# Side-chain review of a minibinder for a YCII-related domain-containing protein

A helical tyrosine stood out in the binding site of this YCII-related domain-containing protein, lying between the glutamates of its own helix and the aspartates of a nearby strand. All structures and binding outcomes described here were computed, not measured.

Target sequence: MKFLMLVFSDPARSSDEEPPVPIEQWVEEAYGSGKATDGDRLRPSAEARTIRRRDGEVRVTDGPATPAHVEIAGFDILECADMEEAIALAGRHPMATAGIIELRPAWPLDL

Starting 64-residue binder: EEEEQEEGETDEEYLRRLRRRLRRALRRAGWYPDPNNGFTDEEIDEIVEGILERVAERMRERRQ

The predicted pose of the binder on its target:
């Protein structure tokens, strides 16, 4: 199953809690096994652009489509057997400890 | 065997493809949780080669 893993920074979180593994070990576990296939970090939401087409015209506004209290900082594409495996993998990511991780299962088109 | 190796892909071809993915992942991920804590190119090379050695060892063990 494919998952979008969203990595959020949480500026209100202040904690001395150590993650279970350092980021390089997580990369080995996820990418080294093929359970993660791609990802990147994202620039601040202030640099986002929101695009709509209305009455045949493209309209562009500054910032994200949905303002939020937490910032999307990055993403990974996961290939796991199920949601349980994806949760176990995501839970070991350092940003599960220092921030927030959201998993979105993909709904593939069978064309 | 891992479901990531493509049909018809040799072990060497798979490890070469994995090397690219690991380098990209580490170049991006070094800023977590602190954007000022990136890995140097030398650190990335060392980490990637270590990972590839362990992956290659696991592949050999599965083949007995």
């Amino acid at each position: 199953m494919k998952f979008l893993m969203l990595v959020f920074s949480d500026p209100a979180r202040s904690s001395d809690e150590e993650p279970p593994v350092p980021i390089e070990q997580w990369v080995e576990e996820a990418y080294g096994s093929g359970k993660a296939t791609d990802g990147d970090r994202l620039r601040p939401s202030a640099e986002a652009r929101t695009i709509r087409r209305r009455d045949g015209e493209v309209r562009v506004t500054d910032g994200p489509a949905t303002p939020a209290h937490v910032e999307i900082a990055g993403f990974d594409i996961l290939e796991c057997a199920d949601m349980e495996e994806a949760i176990a993998l995501a839970g070991r990511h350092p940003m599960a400890t220092a921030g927030i991780i959201e998993l979105r299962p993909a709904w593939p088109l069978d064309l | 065997e891992e479901e990531e190796q493509e049909e018809g892909e040799t072990d060497e071809e798979y490890l070469r493809r994995l090397r690219r993915r690991l380098r990209r992942a580490l170049r991006r991920a070094g800023w977590y949780p602190d954007p000022n804590n990136g890995f140097t190119d030398e650190e990335i090379d060392e980490i990637v080669e270590g990972i590839l050695e362990r992956v290659a060892e696991r592949m050999r063990e599965r083949r007995q």

That tyrosine, target Y31, met L22 and A25 on the binder's first helix. Farther along, binder R24 and R28 faced the aspartates, and binder Y32 lay against target V7, H93 and M95. The binder's second helix covered target E24 and E28.

Every edit was to the binder. Each candidate was built from and compared with the reference, meaning the best design so far.

## Candidate 1

Y14->F/L22->E/R28->Q sharply decreased predicted affinity. Binder R28 had formed salt bridges with target D38 and D40, L22 had rested on target Y31, and Y14 had only grazed target G32. No reliable pose emerged, but removing a positive charge and adding a negative one probably suited this acidic surface poorly.

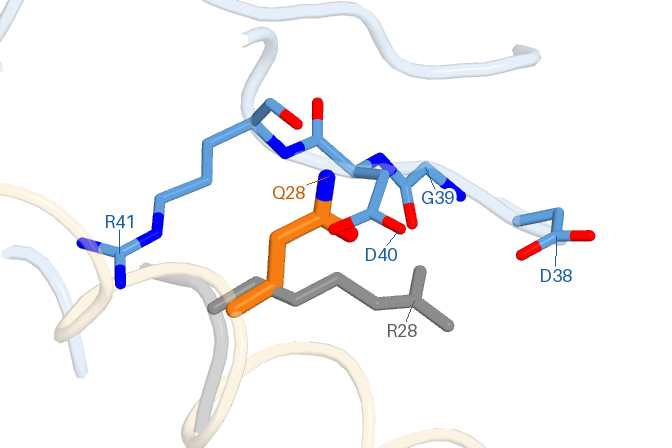
R28->Q overlaid on the reference pose, with the old side chain gray, the new one orange and target D38, G39, D40 and R41 blue. The close-ups each come from a single predicted structure, whose polar contacts are dashed; the text follows the consensus of the predictions, so the two can differ.

## Candidate 2

E3->P/A29->Y was disfavored by the calculation. Binder A29 had sat against target I23, while E3, in a loop, had made no lasting contact. The candidate's placement was uncertain, leaving open whether tyrosine's bulk or proline's rigidity was responsible.

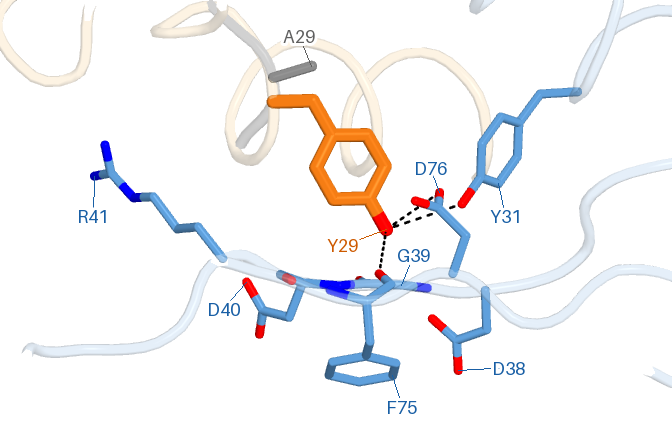
A29->Y with target Y31, D40, F75 and D76.

## Candidate 3

With R28->N/I51->V, predicted affinity decreased, and no dependable pose was found. Short, neutral asparagine could not reproduce arginine's salt bridges to target D38 and D40. Valine also offered less surface where isoleucine had met target E28, so either loss may have mattered.

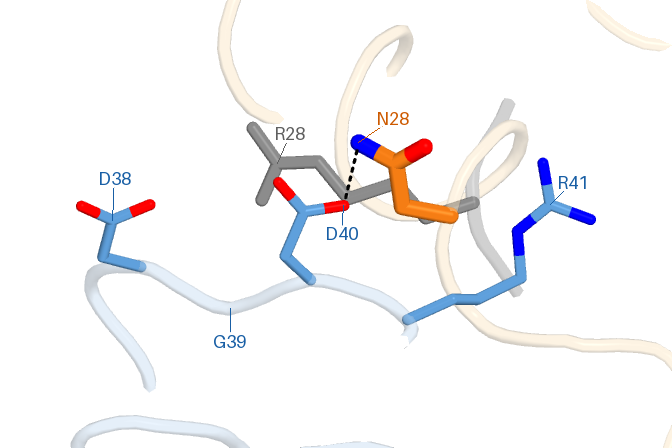
R28->N with target D38, G39, D40 and R41.

## Candidate 4

The calculation strongly disfavored L22->Q/R28->F and could not place it reliably. Glutamine put a polar amide where leucine had touched target Y31. Phenylalanine retained bulk at binder position 28, but could supply neither the charge for the aspartates nor the side-chain hydrogen bond to the target G39 backbone.

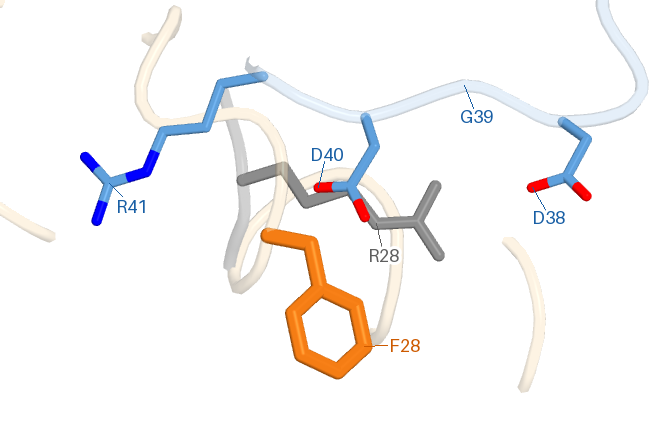
R28->F overlaid on the reference pose, with target D38, G39, D40 and R41.

## Candidate 5

I51->R/V55->T lowered predicted affinity. On the binder's second helix, I51 had leaned on target E28 and V55 had brushed target G32. Arginine could in principle pair with that glutamate, but no trustworthy pose supported this, and the lost nonpolar surface may have counted for more.

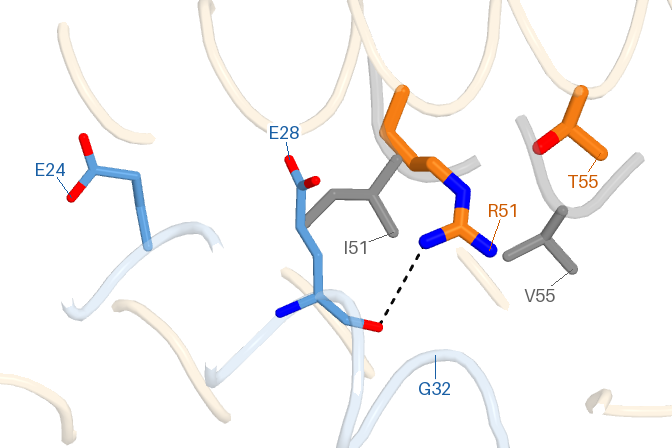
I51->R/V55->T with target E24, E28 and G32.

## Candidate 6

Predicted affinity fell with A25->S/R28->Y, and the binding geometry was unresolved. Serine added a hydroxyl where alanine had fitted against target Y31, possibly at a cost in shedding water. Tyrosine could donate a hydrogen bond but lacked arginine's charge for target D38 and D40.

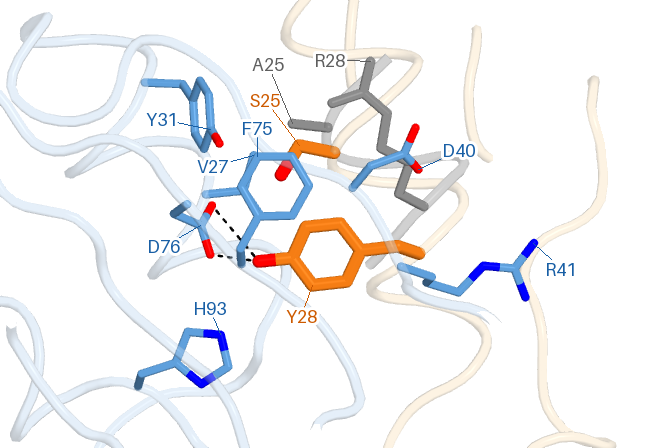
A25->S/R28->Y with target V27, Y31, D40 and D76.

## Candidate 7

R28->H/I51->G brought a large decrease in predicted affinity. Histidine, shorter and mostly neutral, was probably a poor partner for the target aspartates. Glycine removed the side chain that had met target E28 and may have loosened the binder's second helix. There was no firm pose to confirm either idea.

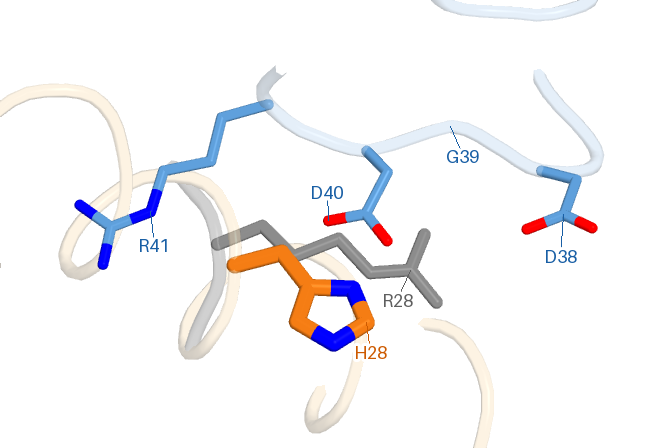
R28->H overlaid on the reference pose, with target D38, G39, D40 and R41.

## Candidate 8

The calculation disfavored E4->M/I47->V, so the starting design remained the reference. Binder E4 had touched target G34 from a loop, and I47 had met target E24 from the second helix. Valine may have fallen short of that contact, but without a settled pose the cause was unclear.

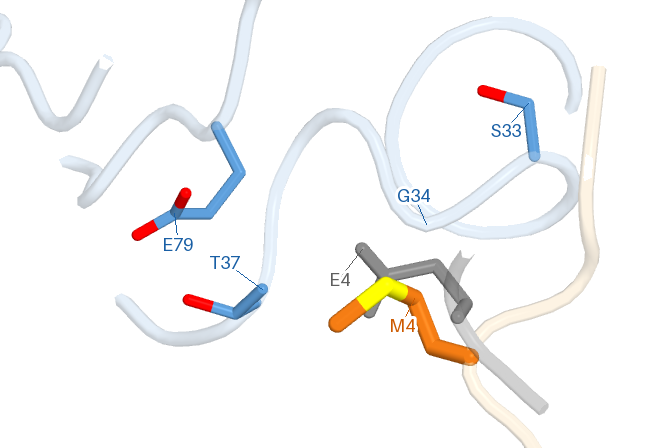
E4->M with target S33, G34, T37 and E79.

## Candidate 9

W31->F/P33->L/D41->P greatly increased predicted affinity, and all three edits passed into the new reference. At the end of the binder's first helix, P33 had only skimmed target M95 and A98, whereas leucine nestled against target I23, P94 and M95. Binder F31 kept tryptophan's contact with target R41 but gave up A73, and neighboring Y32 exchanged target H93 for G74. Binder position 41, in the second helix, had no steady contact before or after.

Elsewhere, binder R24 gained a hydrogen bond to the target G39 backbone, while binder R27 came near the like-charged target R41. Leucine's coverage of a nonpolar patch was a plausible source of the gain, though no edit was isolated.

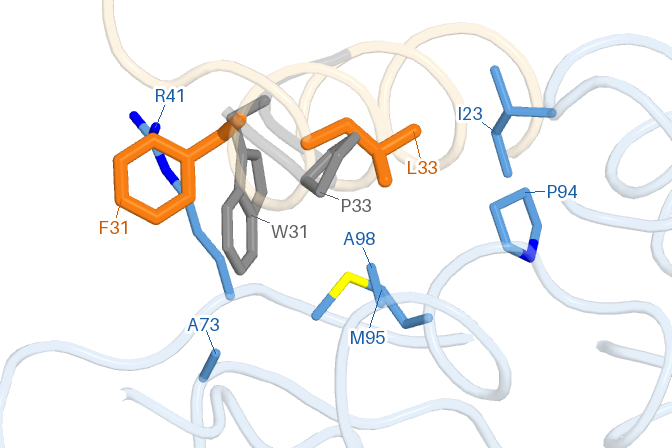
W31->F/P33->L with target I23, R41, A73, P94 and M95.

## Candidate 10

L33->Y/F39->Y was heavily disfavored by the calculation. Binder Y33 hydrogen-bonded to the target P94 backbone but lost leucine's contacts with target I23 and M95. In the binder's loop, Y39 likewise left target I23 and hydrogen-bonded to E24. The new polar bonds apparently did not repay the lost hydrophobic packing.

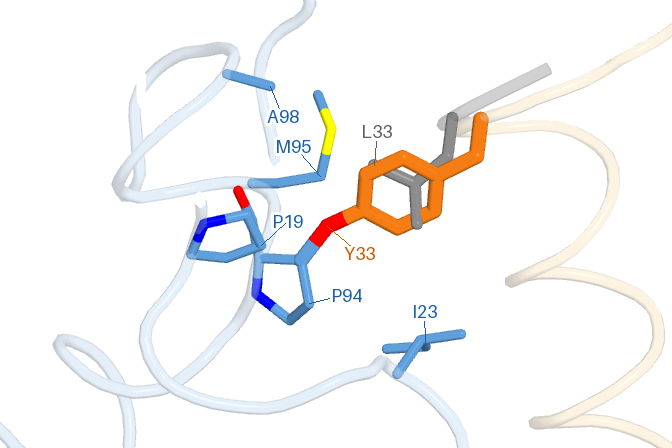
L33->Y with target I23, P94, M95 and A98.

## Candidate 11

For L26->N/I51->F/R54->E, predicted affinity dropped steeply and no convincing pose remained. Binder R54 had formed a salt bridge with target E28, which glutamate would probably repel. Asparagine replaced a leucine lying against target E24 and V27, and phenylalanine added bulk where isoleucine had met target E28.

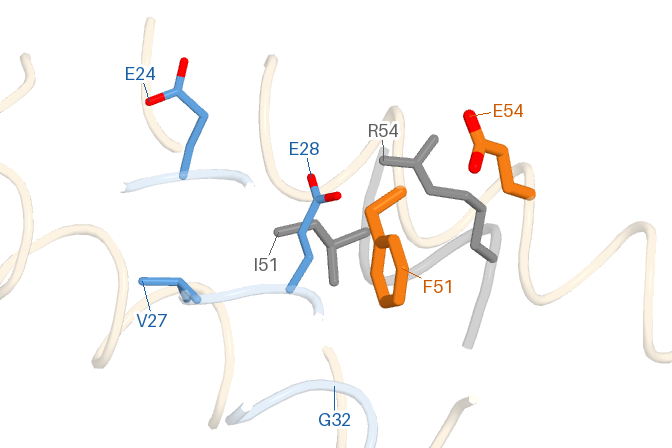
I51->F/R54->E with target E24, V27, E28 and G32.

## Candidate 12

R28->Q/I47->P/R54->F decreased predicted affinity by a wide margin. In this reference, binder R28 paired with target D76 and hydrogen-bonded to target Y31 and the G39 backbone. The edits removed the charges facing target D76 and E28, and proline may have distorted the binder helix beside target E24. The pose was too uncertain to say more.

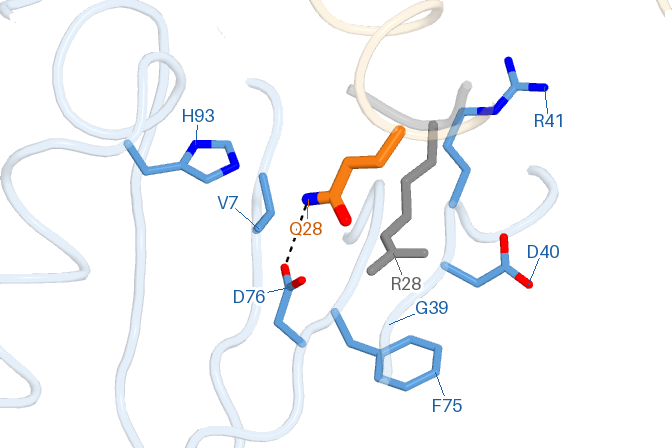
R28->Q with target G39, D40, R41 and D76.

## Candidate 13

The calculation favored R21->K/Y32->W, which became the reference. Binder K21 preserved arginine's contacts with target Y31 and T37, including the hydrogen bond to the T37 backbone. Binder W32 kept tyrosine's packing against target V7, A73, G74 and M95, added R41 and H93, and hydrogen-bonded to the A73 backbone.

Binder F31 drew back from target R41, while binder E4 reached target T37. The larger indole ring and its NH donor seemed the likelier explanation, although lysine's share could not be separated.

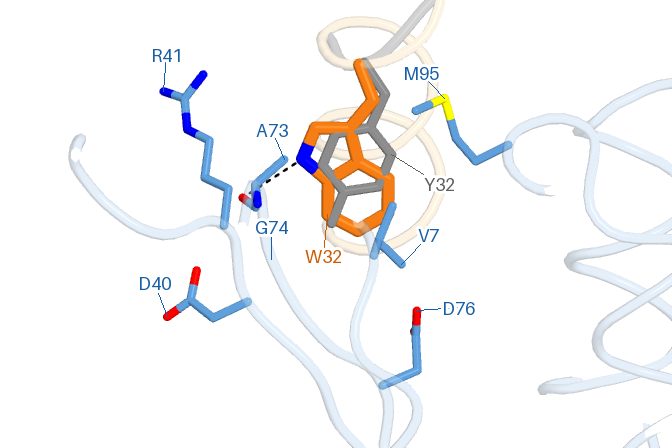
Y32->W with target V7, R41, A73, G74 and M95.

## Candidate 14

E3->P/E6->R/A29->Y reduced predicted affinity. Binder Y29 reached beyond target I23 to V7, H93 and M95 and hydrogen-bonded to D76, while contacts at the edited loop positions were unchanged. However, binder R24 and W32 lost their hydrogen bonds to the target backbone, suggesting that the large ring displaced its neighbors.

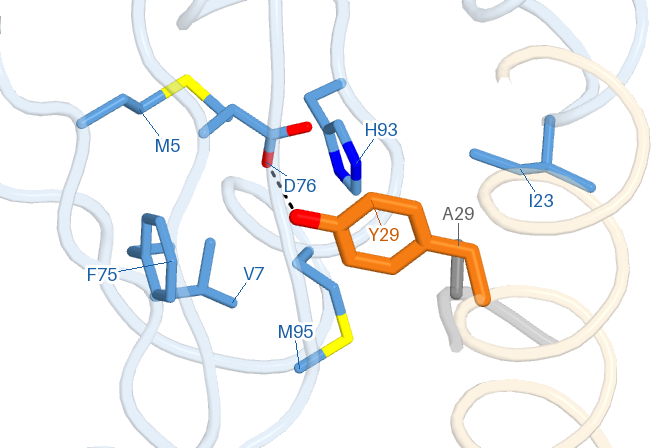
A29->Y with target V7, I23, D76, H93 and M95.

## Candidate 15

R28->Y/F31->V/L33->N was strongly disfavored by the calculation. Binder Y28 hydrogen-bonded to target D76 and the F75 backbone, but the salt bridge was gone. Binder V31 touched target R41, N33 kept target I23 but lost P94 and M95, and K21 let go of target T37. The lost charge and nonpolar coverage may both have contributed.

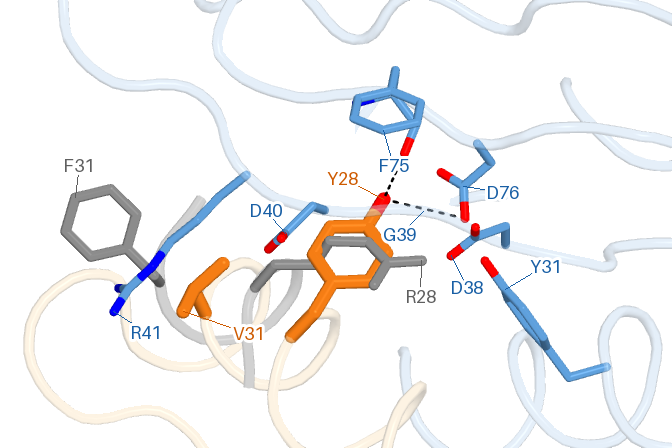
R28->Y/F31->V with target D40, R41, F75 and D76.

## Candidate 16

With E2->Y/W32->I, predicted affinity decreased sharply. Of tryptophan's partners, isoleucine retained only target R41, and it could not replace the hydrogen bond to A73. Binder Y2 met target E28 and G32 where glutamate had made no steady contact, but binder E4 and K21 lost target T37. The new loop contacts apparently could not offset the vacated pocket.

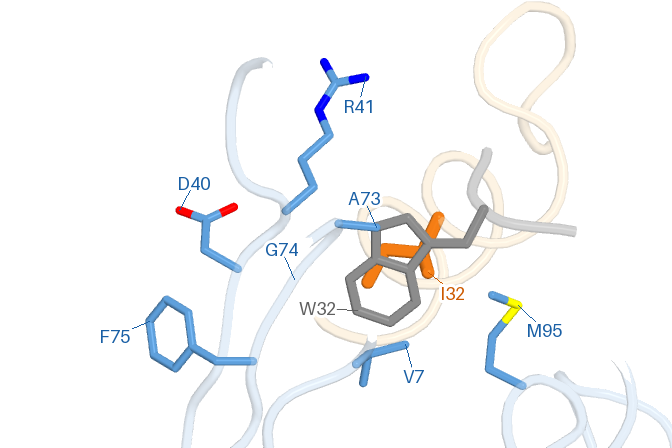
W32->I with target V7, R41, A73, G74 and M95.

## Candidate 17

E3->D/L22->Q/L26->M gave much lower predicted affinity and no reliable placement. Binder L26 had rested on target E24 and V27, whereas E3 and L22 had made only glancing contact. The contacts did not explain so large a loss, though the leucines may also have supported the binder's own fold.

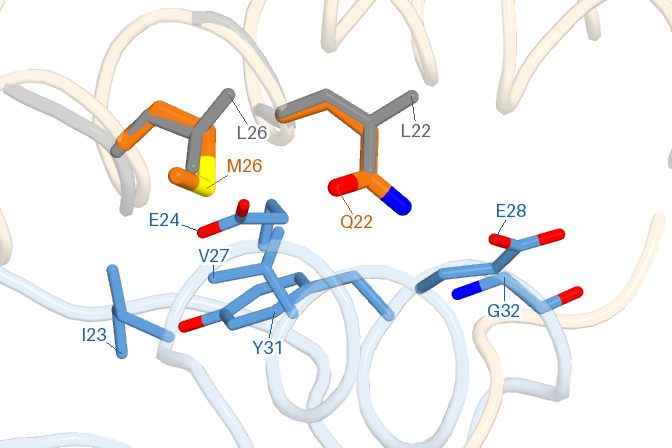
L22->Q/L26->M overlaid on the reference pose, with target E24, V27, Y31 and G32.

## The final design and what the target wanted

Candidate 13 was the best overall, with predicted affinity far above that of the start and a confidently modelled interface. It carried R21->K/W31->F/Y32->W/P33->L/D41->P.

Final sequence: EEEEQEEGETDEEYLRRLRRKLRRALRRAGFWLDPNNGFTPEEIDEIVEGILERVAERMRERRQ

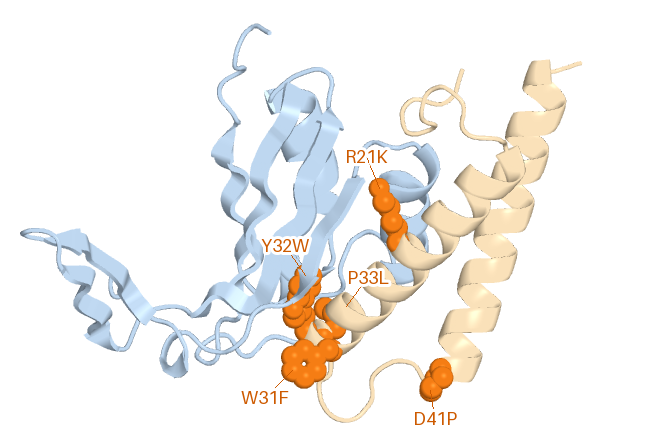
The final complex, with the target pale blue, the binder pale orange and side chains that differ from the start as orange spheres.

Because edits always came in groups, the preference at each position was an inference. The predictions favored a large aromatic at binder position 32, where tryptophan lay among target V7, R41, G74, H93 and M95 and bonded to the A73 backbone. Next to it, they favored nonpolar L33 and F39 over target I23, with leucine also covering target P94 and M95, and small alanines at binder positions 25 and 29.

The target's acidic residues called for positive partners: in the final model, binder R24, R28 and R54 paired with target D40, D76 and E28, respectively. Binder position 21 reached the target T37 backbone with either lysine or arginine. Along the target helix bearing Y31, the predictions favored keeping the binder's aliphatic L22, L26, I47 and I51.

The calculation disfavored every candidate that replaced binder R28 or R54, enlarged A29, shrank W32, or made the nonpolar positions polar, even when new hydrogen bonds formed.